Tuning an antibody Fv against an actinomycete ribonuclease

The surface this antibody covers is mostly loop: an exposed stretch of polar and hydrophobic residues, next to a charged patch where several strands contribute. The target is a ribonuclease from Actinomycetes, and the binder is an Fv with heavy and light variable domains.

Target sequence: MQTRQRPRRLWAKRLGVTASVFVSALGISALTTPANASTYDSCTVSGCSAARSANSIWQSDGYPGTRGWYDWPDGQCNFAGGTYYNNDGQLPAGDSFQEYDVYPRACGAHRDAYRIVVDLDTGEVWYSPDHYSDFYHL

Starting binder: VH: EVQLQQSGPELVKPGASVKMSCKASGYTLSKYSIHWVKQKPGQGLEWIGFIGPNYGDTKYNEKFKGKATLTSDKSSSTAYMELSSLTSKDSAVYYCARLERKTYAFHYWGQGTTLTVSS VL: DVLMTQTPLSLPVSLGDQASISCRSSQSLLDNDDDNLLEWYLQKPGQSPKLLIYKASNRASGVPDRFSGSGSGTDFTLKISRVEAEDLGVYYCFQGLQRPFTFGGGTKLEIK

Predicted complex (target, then binder):
């Protein structure tokens, strides 16, 4: 039902996007100082570059709030998951959040664990490589 | 080994306040939310609220706003719940539990604190 | 609030029987990744609740394989294939998707 969003629009961006899925940040171990419950003030771990690239595209799409698949460059799709509830309070508990997948794929394909989370109240964006266990500020 | 050790039973008079504790060991308290659950004798379970890990933010079930106040102290690895303006309806066992991020489930519970409010 | 309705309220069994407990939610419990955020807990007399099943169908560590959970969306079932004496107590379903988090009313598993 909710997977039938707007997959028909093809973004004009071509070269340079196809490898984003596999161009992890340098393999550098996270040297960020843990602030608290696995929430970090910066993003220098593997996947941060891909997360920033995905965020730029989601931002240009207007951070859609409707859950489903959206057009992505080079004939691919990516998934907007809708509300992130923050049920463990790891991010600011009073704010509203939306979550988005990082890595594009064929429309309707199985989703992986990589997410960005956008704070609708502050505009801050967080990357999670492990399905909301750790958050890195972008 | 993760453990949540709760404070002992409380017998209090109506109108008083009580502050009970949940001491965490085997992990860093500030890395997980602590949730509180009420169970009246012979009755079911009610979620009260949580205190979050990073900012110490709280969220309450609306039913318990103004009744319960959740705090924590990182230096003693202890979460607290204060119940105010006590009545006999507050007589219950109160549990603390740690929410696991990967499963979103309570794998670790305290043993419970029995509160009796009696005139 | 998400209402959690358990049936039956009391379930008398003989040891070795299969037991089946139903939980229905007033709203879908599917999260943004199509995981059902529905849990089952067992509370034995004088004890804290103990997690049996998370995400509708995953057994917690140390839970015997005679326990199984199933269902999706709004309808969920806990089954015990062969009831043992240690399984007696009150079973609660729980939703952890939308605040306030809510428990079902409980099902007391007891010997006939």
């Amino acid at each position: 039902m909710q997977t039938r969003q707007r997959p028909r629009r093809l973004w004009a961006k071509r070269l340079g996007v196809t490898a984003s899925v596999f161009v992890s940040a340098l393999g550098i171990s996270a040297l960020t100082t843990p602030a608290n419950a696995s929430t970090y003030d910066s993003c220098t771990v593997s996947g941060c570059s891909a997360a920033r690239s995905a965020n730029s595209i989601w931002q240009s799409d207007g951070y859609p709030g409707t859950r489903g698949w959206y057009d992505w460059p080079d004939g691919q799709c990516n998934f907007a998951g809708g509300t992130y509830y923050n049920n463990d309070g790891q991010l600011p508990a009073g704010d509203s959040f939306q979550e988005y997948d990082v890595y594009p794929r064929a429309c309707g394909a199985h989703r992986d664990a990589y997410r960005i989370v956008v704070d609708l109240d502050t505009g801050e964006v967080w990357y999670s490589p492990d399905h909301y266990s750790d958050f890195y500020h972008l | 080994e993760v453990q949540l050790q709760q404070s002992g039973p409380e017998l209090v008079k109506p109108g008083a306040s009580v502050k009970m504790s949940c001491k965490a060991s085997g992990y860093t308290l500030s890395k997980y939310s602590i949730h509180w659950v009420k169970q009246k004798p012979g009755q079911g379970l009610e979620w009260i609220g949580f205190i979050g890990p990073n900012y110490g933010d709280t969220k309450y079930n609306e039913k318990f706003k103004g009744k319960a106040t959740l705090t924590s102290d990182k230096s003693s690895s202890t979460a607290y719940m204060e119940l105010s303006s006590l009545t006999s309806k507050d007589s219950a066992v109160y549990y603390c539990a740690r929410l696991e991020r990967k499963t979103y489930a309570f794998h670790y519970w305290g043993q419970g604190t029995t509160l009796t409010v009696s005139s | 609030d998400v209402l959690m309705t358990q049936t039956p309220l009391s379930l008398p069994v003989s040891l070795g029987d299969q037991a089946s407990i139903s939980c229905r939610s007033s709203q879908s419990l599917l999260d943004n990744d199509d995981d059902n955020l529905l849990e089952w807990y067992l509370q034995k007399p004088g004890q804290s609740p103990k997690l049996l099943i998370y995400k509708a169908s995953n057994r917690a560590s140390g839970v015997p394989d005679r326990f199984s959970g199933s269902g999706s969306g709004t309808d969920f079932t806990l089954k015990i294939s062969r009831v043992e004496a240690e399984d007696l107590g009150v079973y609660y379903c729980f939703q952890g998707l939308q605040r306030p988090f809510t428990f079902g009313g409980g099902t007391k598993l007891e010997i006939k």

Nothing here is measured: every structure is modelled, and every effect rests on how a prediction rates the interface. Binder residues carry H: or L: and are numbered sequentially along each chain, while target residues have no prefix.

Round 1. H:R101→Q replaces a CDR-H3 arginine that rests against D88 and S133 and hydrogen-bonds to the S133 backbone. The variant is predicted to underperform the running best, which for now is the starting design. No reliable pose emerges, but glutamine probably lacks the reach and positive charge that suit a spot beside D88.

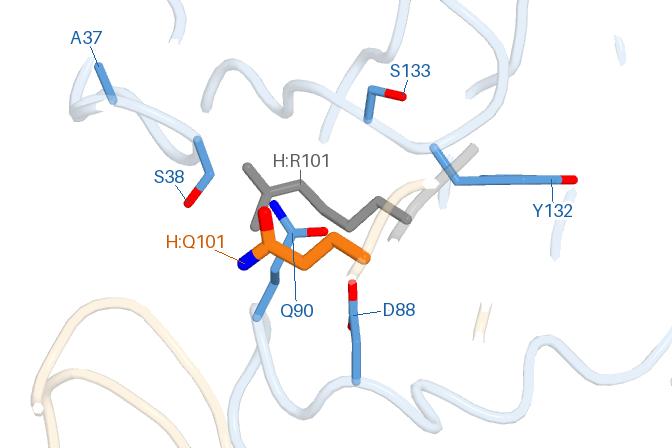
H:R101→Q near D88 and S133, with the old side chain gray, the new one orange and target residues blue. These views use one predicted model apiece and draw its polar contacts as dashes; the text goes by what most predictions agree on, which may be fewer bonds.

Round 2. L:D33→N changes a CDR-L1 aspartate that forms salt bridges with R111 and R115 and hydrogen-bonds to H131, while lying near the like-charged E99. This makes predicted binding far worse. The model cannot place the variant confidently. Asparagine keeps the shape but drops the charge, so attraction to the arginines apparently outweighs any repulsion from E99.

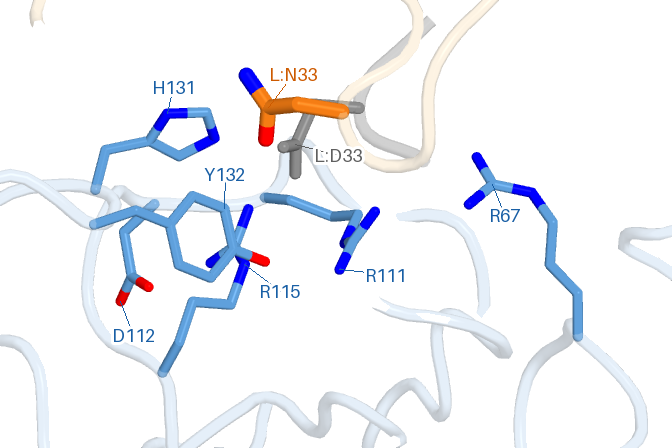
L:D33→N laid onto the earlier pose, beside R111, R115 and H131.

Round 3. H:F50→T + H:Y55→W + H:R101→Q alters the CDR-H2 rings lying on G89 and on L91 and P92, respectively, plus the arginine by D88. Modelled association is strongly disfavored relative to the running best. There is no dependable pose. The drop exceeds that of H:R101→Q alone, suggesting that at least one ring replacement adds harm.

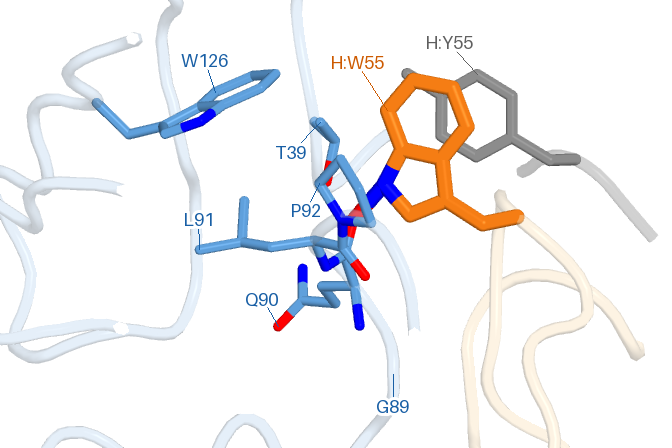
H:Y55→W with L91, P92 and W126.

Round 4. H:T58→S trims a CDR-H2 residue with no consistent target contact. The variant is a stronger predicted binder and becomes the running best. Serine just grazes A93, and H:N54 loses its packing on N36, neither of which explains the gain.

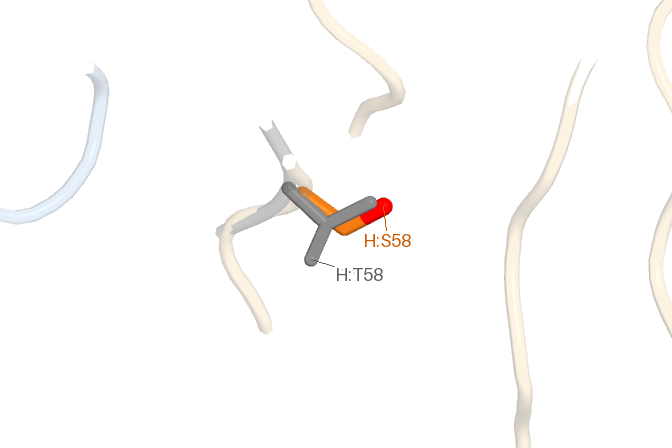
H:T58→S with the old binder laid onto the new pose and no target residue close enough to draw.

Round 5. H:T28→S removes a methyl group in CDR-H1, again at a position without lasting contact. It is predicted to outperform the running best and is kept. Serine holds no steady contact either, so the cause is unclear.

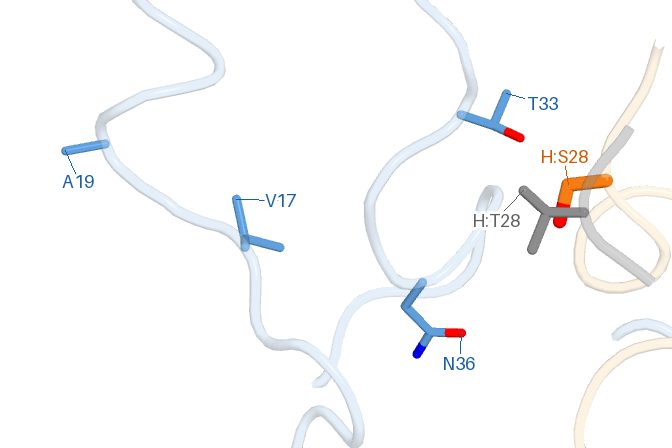
H:T28→S near T33 and N36.

Round 6. H:Y55→L + H:L99→N + L:N32→H changes the tyrosine on L91 and P92, a CDR-H3 leucine against D88, and a CDR-L1 asparagine. That asparagine nestles against G81 and E99, bonding to the G81 and T83 backbones and, through its own backbone, to R67 and R111. Together they make computed binding far worse. The pose is uncertain, and with three contact sites disturbed, no single replacement can be blamed.

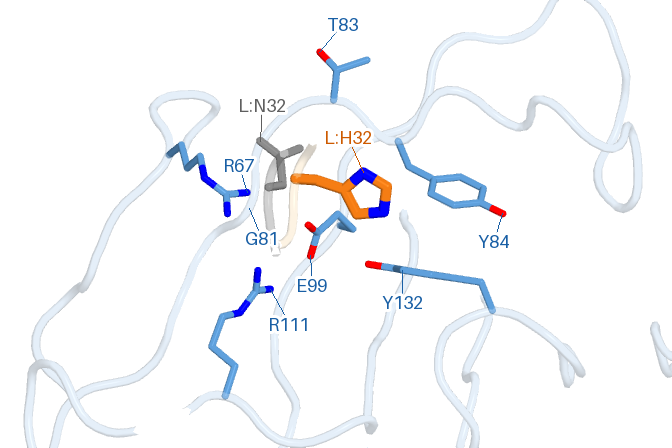
L:N32→H among R67, G81, E99 and R111.

Round 7. H:N54→T replaces a CDR-H2 residue that hydrogen-bonds to T39 and the Q90 backbone. Predicted association is favored over the running best, so this carries forward. Threonine keeps both bonds and also packs against T39, while H:S28 and H:K31 gain contact with N36. Its branched side chain likely adds a snug fit without sacrificing polar partners.

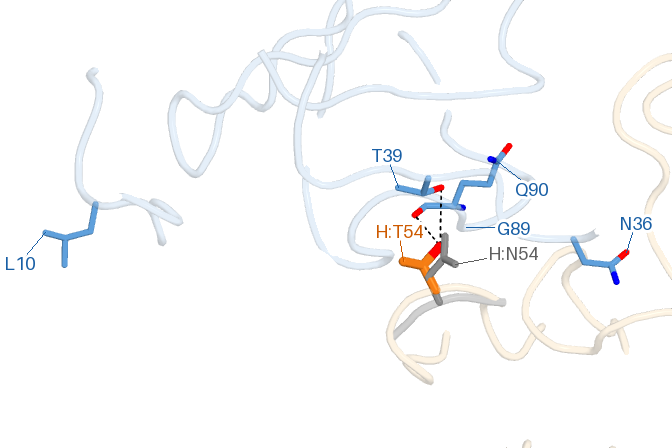
H:N54→T beside T39 and Q90.

Round 8. H:L29→I + L:R99→Q + L:F101→L combines a noncontacting CDR-H1 position with two in CDR-L3: the arginine bonds to N87 and the Y85 backbone, and the phenylalanine leans on N87. This variant is a stronger predicted binder, and all three are kept. Glutamine preserves both bonds, leucine only brushes N87, and isoleucine stays out of contact. H:H35 gains a bond to the N87 backbone and H:K59 packs on A93, while H:R101 loses its bond to S133. Smaller side chains may let the target loop settle differently, though credit cannot be divided.

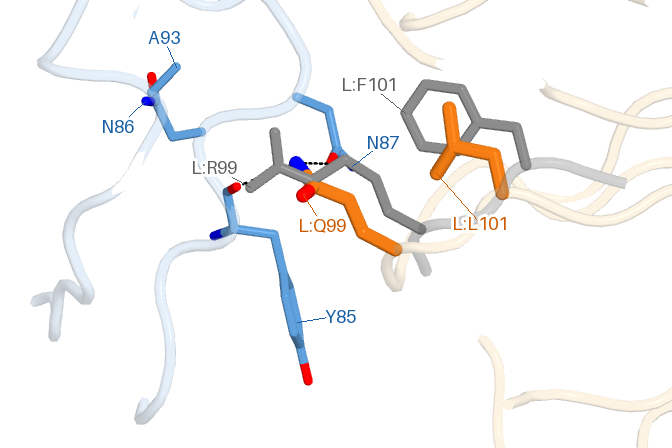
L:R99→Q and L:F101→L around Y85 and N87.

Round 9. H:S28→G removes a side chain whose contact with N36 does not hold steady in this comparison. It roughly matches the running best in predicted binding and is not kept. Glycine makes no steady contact, consistent with this side chain contributing little.

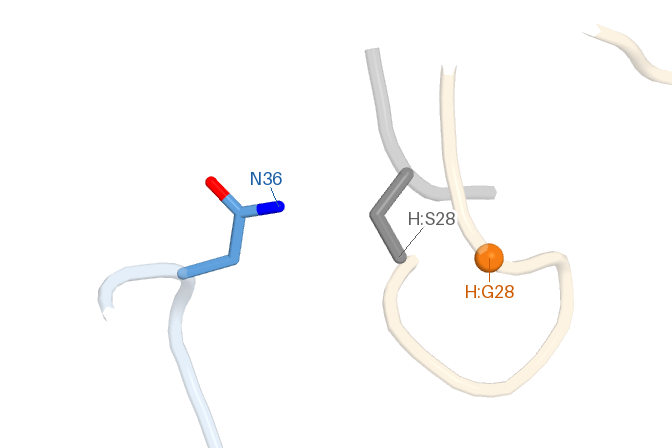
H:S28→G near N36.

Round 10. H:S33→Y replaces a CDR-H1 serine that hydrogen-bonds to the D88 backbone. Expected binding becomes far worse. No trustworthy pose is found, but a bulky ring probably cannot fit so close to the target's main chain.

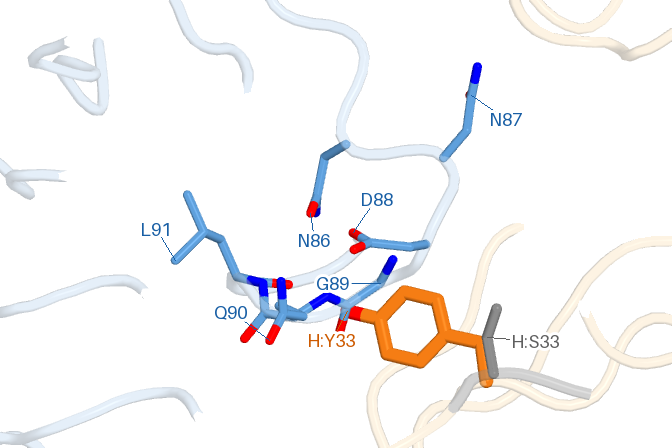
H:S33→Y laid onto the earlier pose, by N87, D88 and G89.

Round 11. H:S33→K + H:D57→I + L:N32→K changes that same serine, a CDR-H2 aspartate bonded to the A93 backbone, and the asparagine contacting R67, G81, E99 and R111. Computed association is strongly disfavored. Without a settled pose, the causes are guesses: lysine may crowd H:33, isoleucine cannot make the side-chain bond, and L:K32 brings positive charge near arginines.

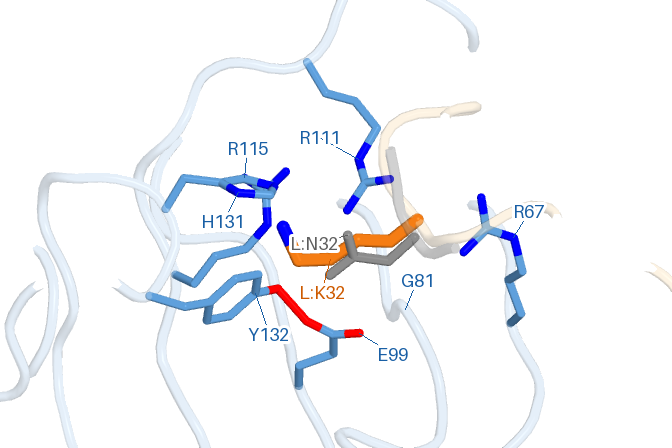
L:N32→K laid onto the earlier pose, among R67, E99 and R111.

Round 12. H:L99→V shortens the leucine now resting on N87 and D88. The variant is predicted to be about as effective a binder, and the running best stays. Valine hardly reaches D88, while H:S33 gains a bond to it. Either that compensates or the leucine's packing matters little.

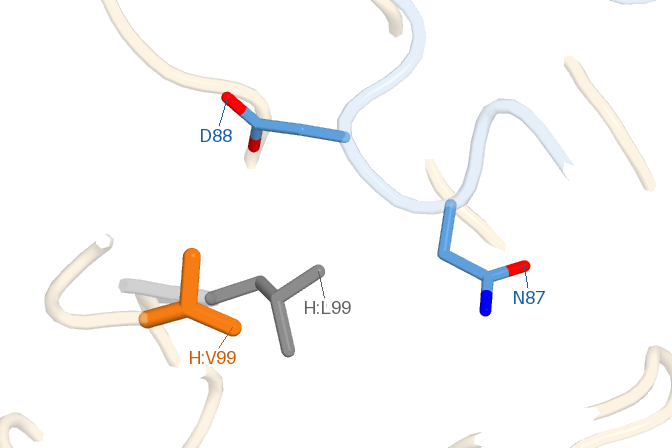
H:L99→V beside N87 and D88.

Round 13. H:Y55→D replaces the ring covering L91 and P92. In the model it falls far short of the running best. Aspartate finds no steady contact, and H:T54 loses both its packing and its hydrogen bond with Q90. A short, charged group is a poor partner for this hydrophobic patch, and the ring may also steady its neighbor.

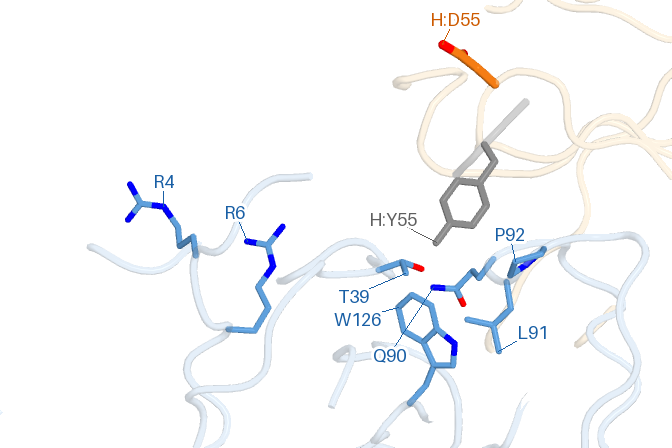
H:Y55→D with Q90, L91 and P92.

Round 14. H:S33→A + H:Y104→Q changes the serine bonded to the D88 backbone and a CDR-H3 tyrosine that skims Y84 and Y132. The pair improves predicted binding and is carried forward. Alanine only grazes D88, glutamine has no stable contact, and H:L99 stops packing on D88. These losses do not explain the gain, but the serine's bond appears dispensable in this pairing.

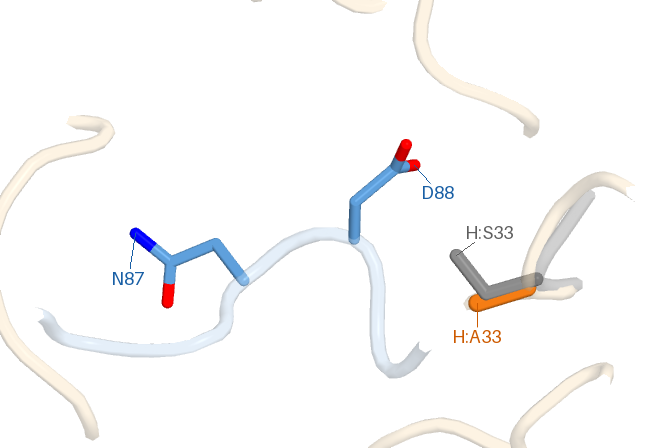
H:S33→A next to N87 and D88.

Round 15. L:L97→R + L:L101→W alters two CDR-L3 leucines: the first lies on Y85 and bonds to N87 through its backbone, and the second lightly touches N87. Predicted association is heavily disfavored. Arginine still contacts Y85 and tryptophan packs on N87, but the bonds from L:97 and H:H35 to N87 disappear, as do the contacts of L:Q98 and L:Q99 with Y85. H:A33 and H:H35 gain bonds to D88. The added bulk seems to shift the target loop out of its network.

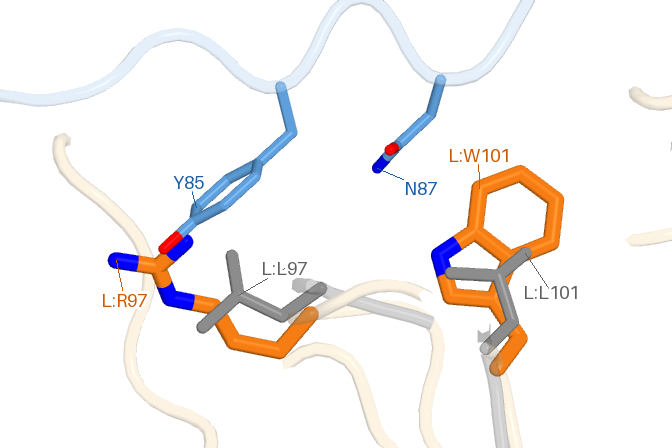
L:L97→R and L:L101→W around Y85 and N87.

Round 16. H:P53→T replaces the CDR-H2 proline packed against G89 and Q90. This variant is a weaker predicted binder. Threonine hydrogen-bonds to the G89 backbone, H:A33 and H:H35 gain contacts with D88, and H:F50 reaches N87. Proline's rigidity and close fit are plausibly worth more than these additions.

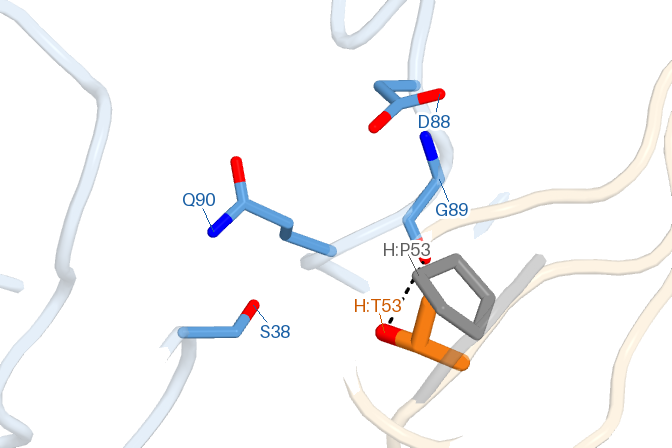
H:P53→T beside G89 and Q90.

Round 17. L:D34→E lengthens the CDR-L1 aspartate salt-bridged to R67. It about matches the running best in modelled binding and is not adopted. Glutamate makes only glancing contact with R67, so the bridge may matter little, or a nearby negative charge may suffice.

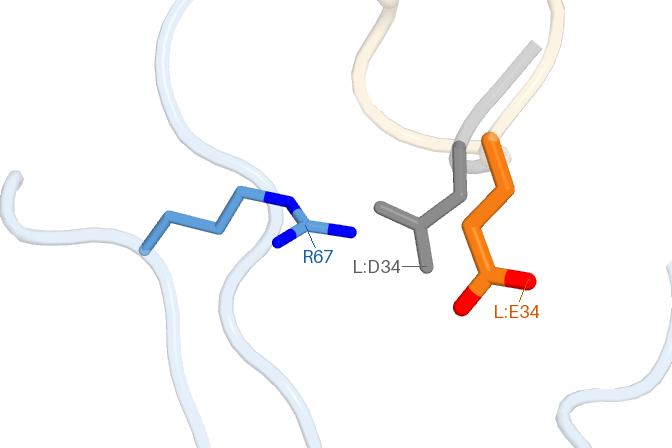
L:D34→E next to R67.

The overall best is the round 14 design, carrying H:T28→S + H:L29→I + H:S33→A + H:N54→T + H:T58→S + H:Y104→Q + L:R99→Q + L:F101→L. It has a confidently modelled interface and is predicted to bind far better than the start.

Final binder: VH: EVQLQQSGPELVKPGASVKMSCKASGYSISKYAIHWVKQKPGQGLEWIGFIGPTYGDSKYNEKFKGKATLTSDKSSSTAYMELSSLTSKDSAVYYCARLERKTQAFHYWGQGTTLTVSS VL: DVLMTQTPLSLPVSLGDQASISCRSSQSLLDNDDDNLLEWYLQKPGQSPKLLIYKASNRASGVPDRFSGSGSGTDFTLKISRVEAEDLGVYYCFQGLQQPLTFGGGTKLEIK

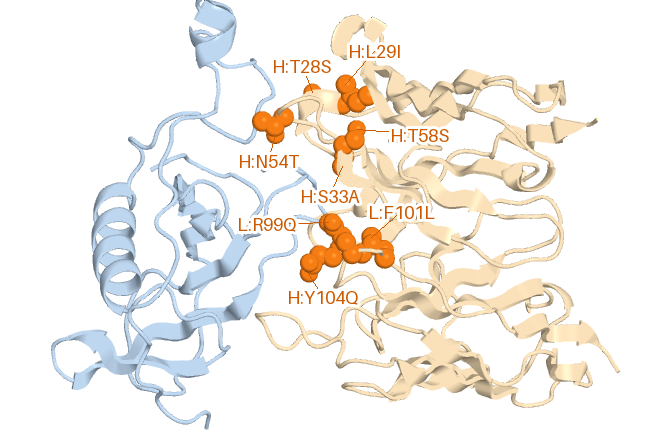
The final complex, with the target pale blue, the binder pale orange and side chains that differ from the start as orange spheres.

The predictions favor a binder that holds both the charged patch and the loop from Y85 to A93. The patch wants a negative charge at L:33 facing R111 and R115, while L:34 accepts either acid. Asparagine at L:32 is well connected, though its replacements appear only in combinations.

Along the loop, the models favor tyrosine at H:55 over L91 and P92, proline at H:53 against G89 and Q90, threonine at H:54 bridging T39 and Q90, and arginine at H:101, which ends up salt-bridged to D88. Around Y85 and N87, the favored arrangement has leucines at L:97 and L:101 and a hydrogen-bonding glutamine at L:99, with a small residue at H:33 beside D88. They argue against neutralizing L:D33 or H:R101, putting an acid at H:55, and adding bulk at H:33 or at the two CDR-L3 leucines together, even when new contacts appear.